Worked Changes to a Minibinder of 8-oxo-dGTP Diphosphatase

The target is 8-oxo-dGTP diphosphatase from Candidatus Bathyarchaeota archaeon, and the binder is a minibinder of 92 residues.

Target sequence: MPSTVPIPMITVAGGIIQKDDKILIAQRHRDDTHGLKWEFPGGTLKPDECGEDGVVREIMEELGIVVDVVCYYGSYTEPPLRILYYLLRYVSGEIRLTEHEQANWITKDELLDYDLLSGDLIIAQNLLSHPKNPLSR

Starting binder sequence: SQRERLEELRAEVEQMARLVEEEAREHPDVDAFNFVIGRDVTEEEKAFITRLTRALLADRFDLEIGPVTLPDPGSPDGPLRPRYAVIARPKQ

Predicted structure:
Amino acid sequence: MPSTVPIPMITVAGGIIQKDDKILIAQRHRDDTHGLKWEFPGGTLKPDECGEDGVVREIMEELGIVVDVVCYYGSYTEPPLRILYYLLRYVSGEIRLTEHEQANWITKDELLDYDLLSGDLIIAQNLLSHPKNPLSR
Amino acid sequence: SQRERLEELRAEVEQMARLVEEEAREHPDVDAFNFVIGRDVTEEEKAFITRLTRALLADRFDLEIGPVTLPDPGSPDGPLRPRYAVIARPKQ
């Protein structure tokens, strides 16, 4: 009976931060889970926090920059992990790393040169194969 | 048993379908929902997942169901290998 109950989900929000023709990718701290892997920066949502608010908050906390939400791009679910990905626009600020080893502004064509986490890898492949502009639909 | 495995897979697919439908209702602009099955699956189980997923979602979503190349969960430095996944894109 209880073994068929849905597994509790851990919901994370990740940001695909665009500045001109580049995207920000960040390397996880060596002491973190999956240390030194690369990711679209973000973090675990607080209870009752919507993904848009959570990703903006996490980006400010981790990188010290201001971003705007453009749209909810897509998701990656592999229970118990669920990652919501948002297209974000860089607005202002200088990057200050508080939790990452490093961060790079890269072109989309460089995404697959990085050792990405599973969810970020799928999203990167989607970005390269199926670019989305919410205003074009 | 095989029956117990199929019951567990059914529950996982049904949970996925509920999540996908709820999210699409709240966010009609989303490009895709990518769902990776969290365990190795046999060819019979792949066929079951495919049939059930289509039964639950094909009316409202364009579906791509099949292998993606990813490391095992919890083994980030391990070899990339095929994992069975569902990609659901809301129909316009």

Every structure and every effect described here was computed by a structural model, not measured; the effects are likely, but none has been verified.

It was P73Y together with I87S that was evaluated first, and the resulting binder was predicted to be a tighter binder of the target than the starting design, so it became the parent. Binder P73 sits in a loop and had only brushed target E78. Y73 lay against target H34, L81 and S118, its side chain hydrogen-bonded to the backbone of G119, and its own backbone bonded to H34. On strand 3, I87 had no lasting contact, and S87 merely grazed target N126. Binder R39 also gained a salt bridge with target E78. Tyrosine's larger, partly polar side chain probably helped, though the two changes were not separated.

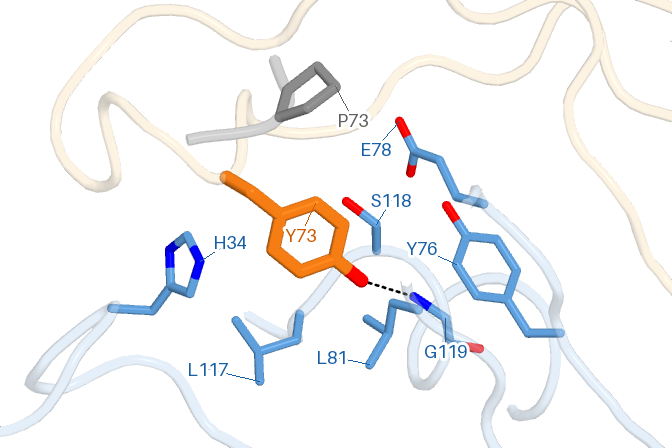
P73Y in close-up, with the old side chain gray, the new one orange and target residues, including H34, L81, S118 and G119, blue. Only one of the repeated predictions is pictured each time, with dashes for its possible hydrogen bonds; the text counts only contacts that most of the models share.

Predicted affinity for the D31P, V36F variant went down, and by a wide margin, so the parent was kept. In the parent, binder D31, in the loop before strand 1, paired backbone to backbone with target Y73 and hydrogen-bonded to H130. Binder V36, on strand 1, lay against target Y76 and E78 and paired through its backbone with T77. The model could not place the variant reliably, so there were no new contacts to read. Proline's rigid backbone and phenylalanine's extra bulk are both plausible causes, and this design could not tell them apart.

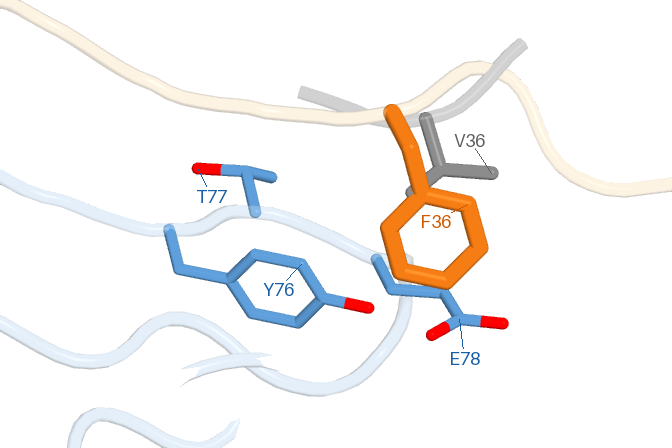
V36F, laid onto the parent's pose, beside target residues Y76, T77 and E78.

Under the E22L, R89S variant, interaction with the target was predicted to be disfavoured, and the parent stayed. Binder E22, on helix 1, touched nothing on the target for long, and neither did L22. Binder R89, on strand 3, had hydrogen-bonded to target H130 and lain against it; S89 did neither. Serine is shorter and uncharged, which probably explains the lost contact. Binder Y73 also came away from target H34, and E22L cannot be ruled out as a contributor.

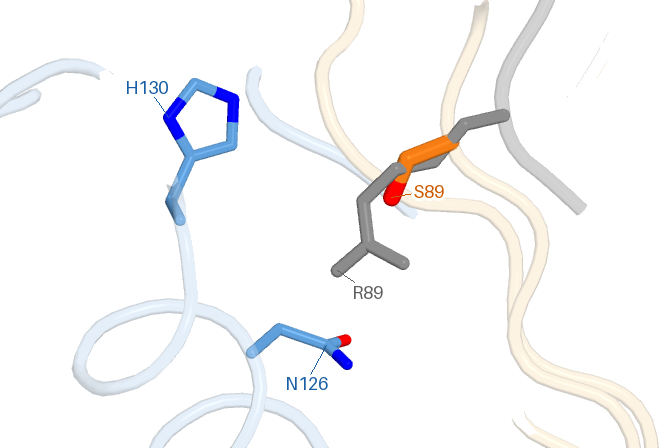
R89S near target residues N126 and H130.

It seemed that the F35A, V36I variant bound the target far less strongly than the parent, as the model predicted it, and the change was dropped. Both residues are on strand 1. Binder F35 had rested on target T77, which A35 only grazed. I36 kept all of V36's contacts: target Y76, E78 and the backbone pairing with T77. Further off, binder R39 lost its salt bridge with E78, and binder Y73 lost its bond to the backbone of G119. The missing aromatic bulk at 35 is the likelier cause, but V36I was not tested alone.

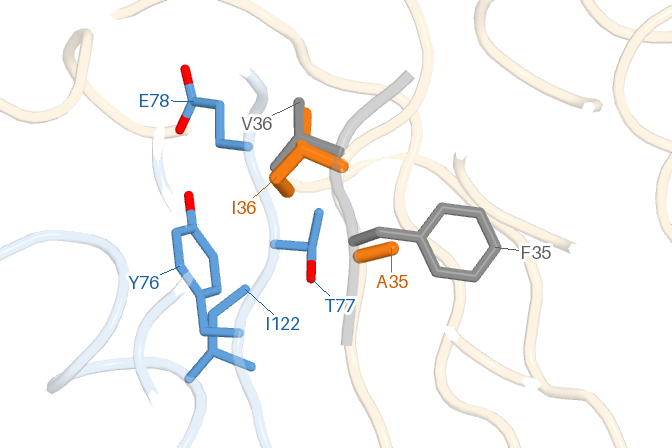
F35A and V36I beside target residues Y76, T77, E78 and I122.

Seemingly, the A32L, V36Y variant's predicted affinity for the target, compared with that of the parent, was much lower, and the parent remained in place. Binder A32, at the start of strand 1, had paired backbone to backbone with target S75, while V36 held its place against Y76, E78 and T77. Again the model gave no dependable placement. Tyrosine, like phenylalanine, is much larger than valine, so crowding at 36 is a reasonable suspicion, although A32L may have shared in the damage.

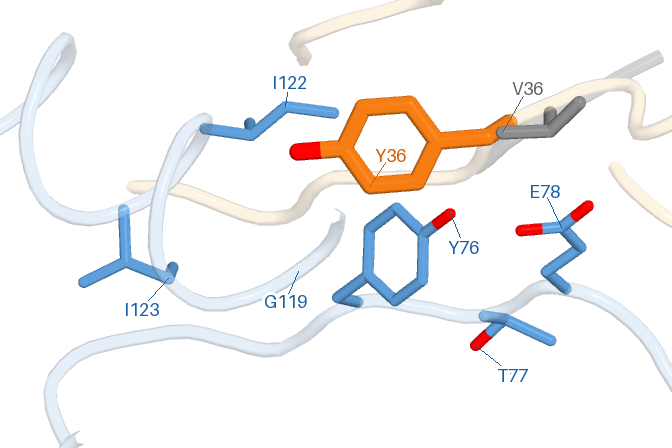
V36Y, laid onto the parent's pose, among target residues including Y76, T77, E78 and I122.

It was V20L with A32H that was evaluated next, and the resulting binder was predicted to be a tighter binder of the target than the parent, which it replaced. Neither V20 nor L20, on helix 1, made a steady contact with the target. H32 kept the backbone pairing with target S75, added a pairing with Y73, and hydrogen-bonded to N126 while resting against it. Histidine's polar ring is a sensible partner for asparagine's amide, which may account for the gain, though V20L came with it.

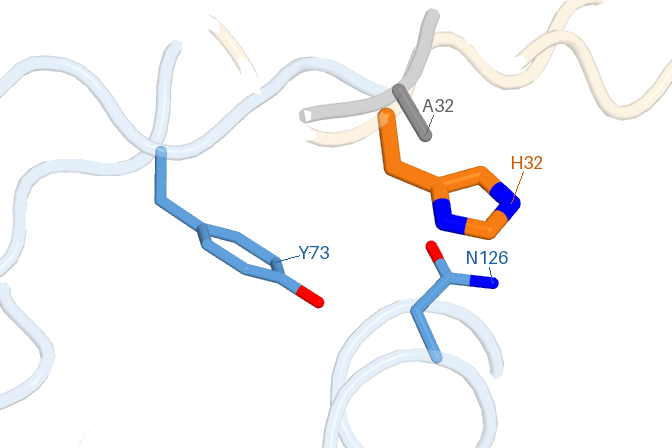
A32H beside target residues Y73 and N126.

Predicted affinity for the H32T, N34L variant fell sharply, and the parent was retained. Binder N34, in the middle of strand 1, had paired through its backbone with target S75 and T77. Its side chain had bonded to N126 and to the backbone of S75, and had lain against Y76 and I122. L34 only skimmed S75 and T77, and T32 did little more at Y73, G74 and S75. The whole binder shifted, and D31 lost its contacts with target Y73. Leucine's side chain cannot form hydrogen bonds, a likely part of the loss.

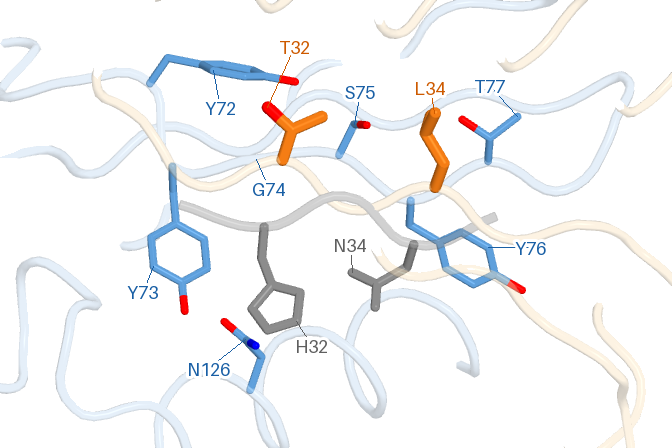
N34L and H32T among target residues including Y73, S75, T77 and N126.

Under the D31I, L70A variant, interaction with the target was predicted to be essentially unaffected, and the parent was not replaced. Binder D31 had hydrogen-bonded to target Y73 and H130; I31 just touched Y73. Binder L70, on strand 2, had rested on target Y76, S118 and I122, and A70 only grazed L121. Binder E23 gained a hydrogen bond to S75, while H32 exchanged its bond to N126 for contacts with Y73 and H130. The contacts do not explain why so much could be lost at so little predicted cost.

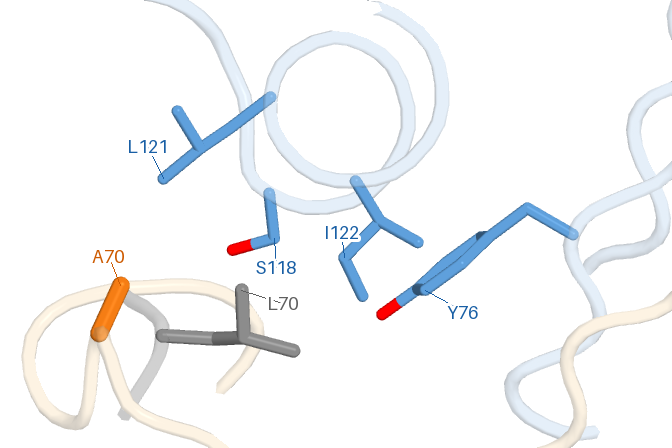
L70A beside target residues Y76, S118, L121 and I122.

It seemed that the L70M, R89F variant bound the target far less strongly than the parent, according to the prediction, so the parent stood. L70 had the same three target neighbours as before, Y76, S118 and I122, and binder R89 only lightly touched N126 and H130. The variant could not be placed with any assurance. Methionine is close to leucine in size and character, so the exchange of a charged arginine for phenylalanine is the likelier culprit, but the design did not isolate it.

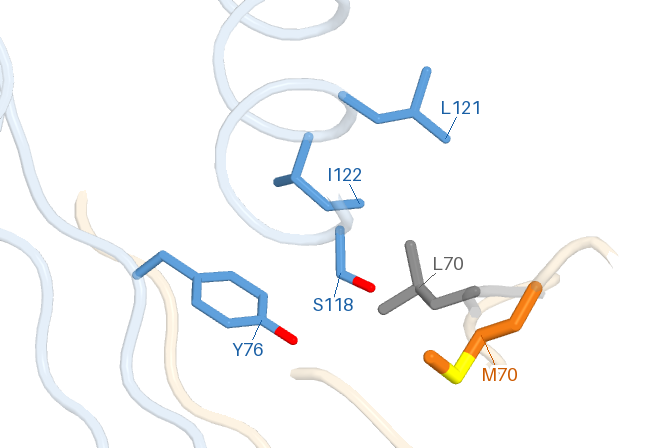
L70M, laid onto the parent's pose, beside target residues Y76, S118, L121 and I122.

Seemingly, the F33K, R39F variant's predicted affinity for the target, compared with that of the parent, was far lower, and it was set aside. Binder F33, on strand 1, had only brushed target Y72 and S75, and K33 settled against Y72. Binder R39, in the loop after the strand, had formed a salt bridge with target E78, and F39 found no steady partner. The binder moved, and D31 again let go of target Y73. Phenylalanine has no charge to offer E78, which probably mattered.

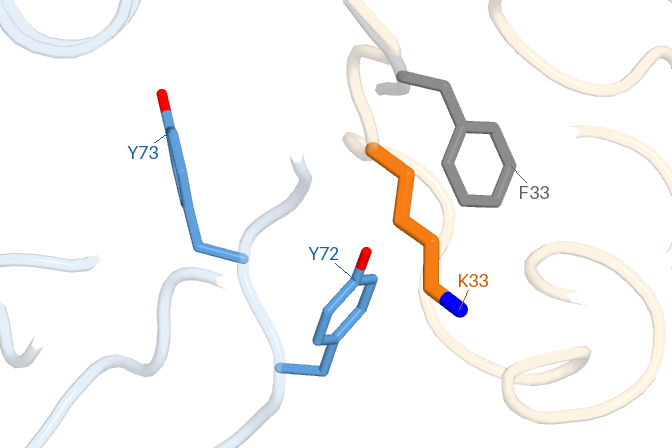
F33K beside target residues Y72 and Y73.

It was R39M combined with R83A that was evaluated here, and the resulting binder was predicted to be a much looser binder of the target than the parent, which was kept. Binder R39 and R83, the latter on strand 3, had both formed salt bridges with target E78. M39 merely grazed that residue and A83 did not reach the target. Hydrogen bonds from D31 to target Y73 and from H32 to N126 were lost as well. With both positive charges gone, E78 was left without its partners, a likely reason for the fall.

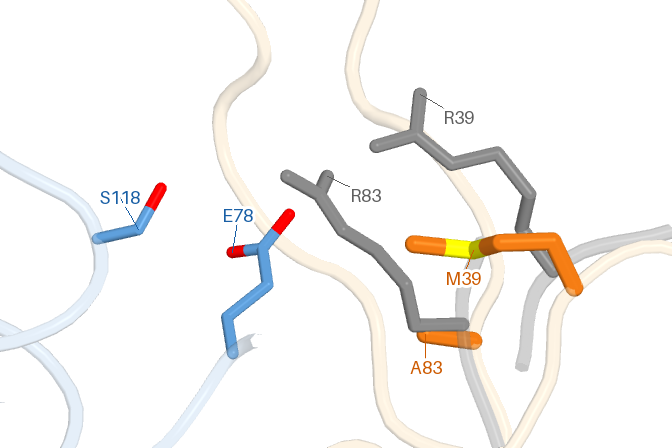
R39M and R83A near target residues E78 and S118.

Predicted affinity for the N34H, L70Y variant went down steeply, and the parent was unchanged. H34 still lay against target Y76 and I122, but it lost the backbone pairing with S75 and T77 and the side-chain bonds to N126 and the backbone of S75. Y70 kept S118 and I122 and gave up Y76. D31 lost its hold on target Y73 once more. Histidine is polar, yet its ring is larger than asparagine's side chain and did not reproduce those bonds, which may be what counted.

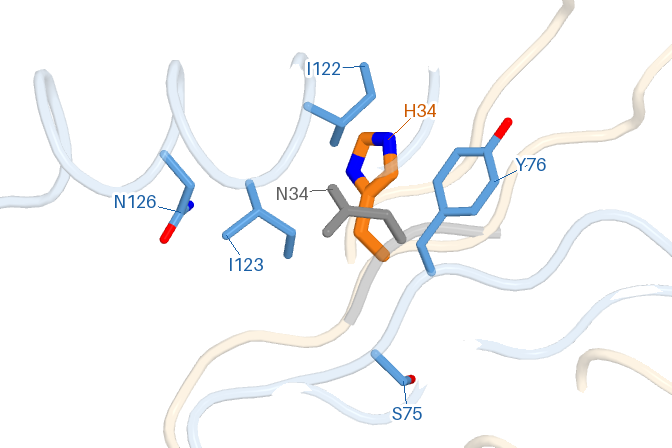
N34H among target residues S75, Y76, I122, I123 and N126.

Under the F33I, P71Y variant, interaction with the target was predicted to be favoured, and this design became the parent. I33 only grazed target S75. Binder P71, in a loop, had bonded through its backbone to target S118; Y71 kept that bond and added a hydrogen bond to K37, against which it also lay. Binder E23 gained a hydrogen bond to S75, and S87 one to N126, while H32 lost its own bond to N126. Tyrosine's hydroxyl and ring can both meet a lysine, but whether that contact brought the gain was left open.

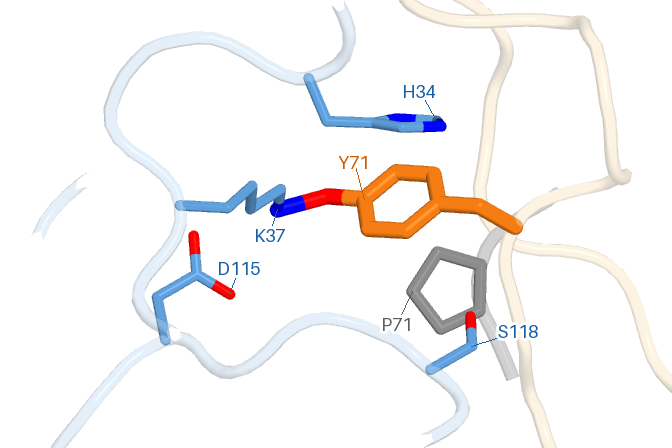
P71Y beside target residues H34, K37, D115 and S118.

It seemed that the E23Q, Y71I variant bound the target far less strongly than the parent, again by prediction, and the parent held its place. Binder E23, on helix 1, had hydrogen-bonded to target Y72 and S75 and formed a salt bridge with R82. Y71 had its contacts with K37 and S118. No trustworthy placement came out for the variant. Glutamine is nearly the same size as glutamate but neutral, so losing the charge opposite R82 is a probable cause, with Y71I as a possible accomplice.

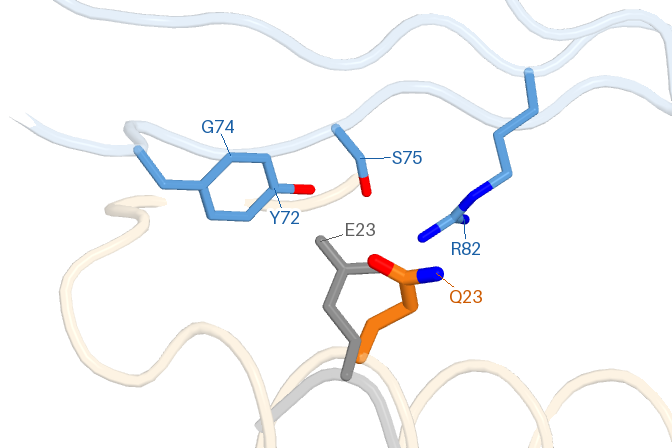
E23Q, laid onto the parent's pose, beside target residues Y72, G74, S75 and R82.

Seemingly, the Y71A, D72A variant's predicted affinity for the target, compared with that of the parent, was about the same, and the parent was carried on. A71 kept the backbone bond to target S118 but lost everything at K37. Binder D72, in the same loop, had only brushed target H34, as A72 did. The contact with K37 therefore appears to contribute little, unless D72A made up for its loss. This also shifts suspicion for the previous fall towards E23Q.

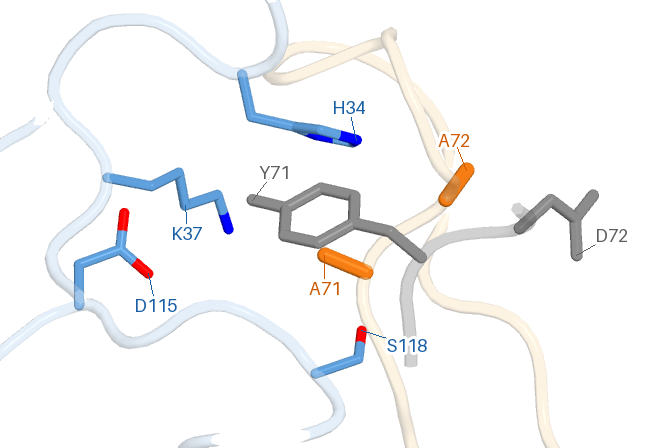
Y71A and D72A beside target residues H34, K37, D115 and S118.

It was N34L with P76Y that was evaluated, and the resulting binder was predicted to be a far looser binder of the target than the parent, which remained. L34 skimmed target G74, S75 and T77, with none of asparagine's hydrogen bonds. Binder P76, in a loop, had rested on target T33, and the tyrosine that replaced it rested on H34 instead. The binder shifted, and S87 lost its bond to N126. As before, a side chain unable to hydrogen-bond at 34 is the likely fault, now with a different companion change.

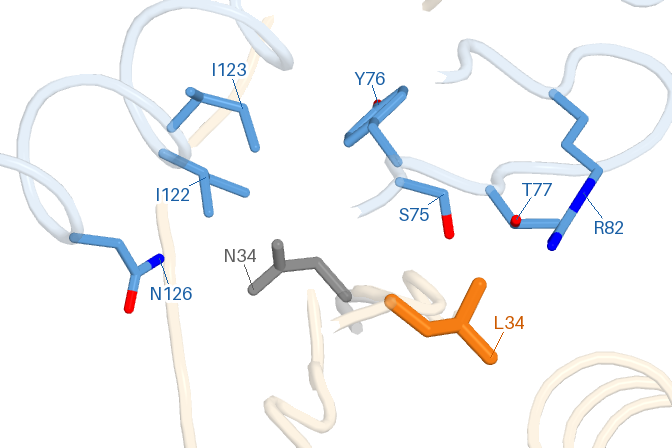
N34L among target residues including S75, Y76, T77, I122 and N126.

Predicted affinity for the V30L, D31E variant went down, and the parent was kept. Binder V30, in the loop before strand 1, had lain against target Y72; L30 did too, and reached G74. E31 kept the backbone pairing with target Y73 but lost the side-chain hydrogen bond to it. That loss is not a full explanation, since D31I gave up the same bond in a design predicted to hold level. The contacts leave this result partly unexplained.

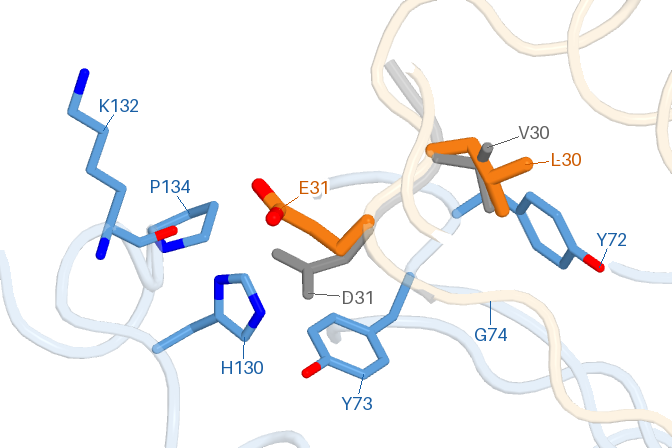
V30L and D31E among target residues including Y72, Y73, G74 and H130.

Under the D29S, L70F variant, interaction with the target was predicted to be largely unaffected, and the parent was not displaced. Binder D29, in the loop before strand 1, had no steady contact, and S29 only grazed target Y72. F70 stayed against target S118 but lost Y76 and I122. Phenylalanine is still hydrophobic, which may have helped, but L70A had also been tolerated, so those contacts seem to carry little weight.

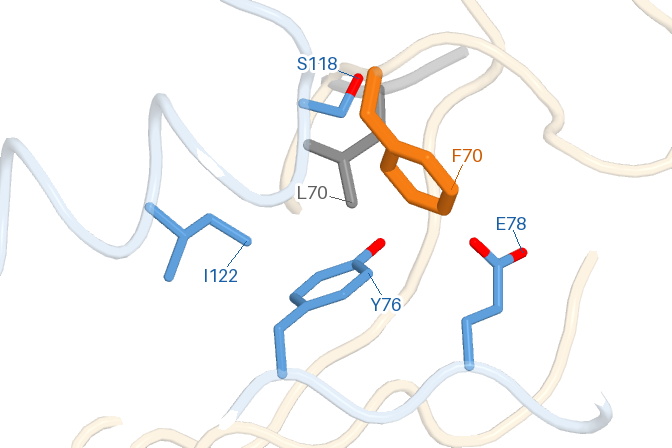
L70F beside target residues Y76, E78, S118 and I122.

The best design overall was therefore the one that introduced F33I and P71Y, on top of P73Y, I87S, V20L and A32H. It was predicted to bind far more tightly than the starting design.

Final binder sequence: SQRERLEELRAEVEQMARLLEEEAREHPDVDHINFVIGRDVTEEEKAFITRLTRALLADRFDLEIGPVTLYDYGSPDGPLRPRYAVSARPKQ

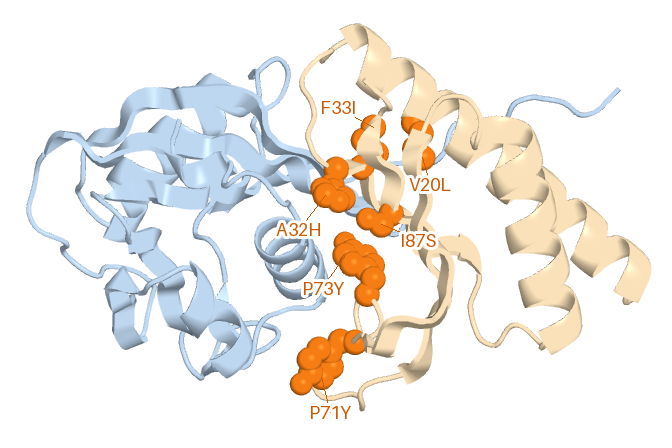
The whole final complex, with the target pale blue, the binder pale orange and the side chains that differ from the start shown as orange spheres.

For this target, the predictions favor a binder built around strand 1, whose backbone pairs with target residues 73 to 77. Position 34 should be asparagine: leucine, tried twice, and histidine all came with large predicted losses, whatever accompanied them. Position 36 should stay valine, since phenylalanine, tyrosine and even isoleucine appeared only in designs that fell far, though never alone. An aromatic at 35 and a histidine at 32 look favorable, on thinner evidence.

Around the strand, charge matters. Arginines at 39 and 83 suit target E78, glutamate at 23 suits R82, and arginine at 89, near H130, was better kept than exchanged for serine or phenylalanine. Tyrosine at 73 came in with a predicted gain. Positions 70 and 71 look more forgiving, as alanine was tolerated at each. What to avoid is bulk at 36, proline at 31, and uncharged side chains where the binder faces E78 or R82. Because the changes came in pairs, each of these lessons remains an expectation to be tested singly.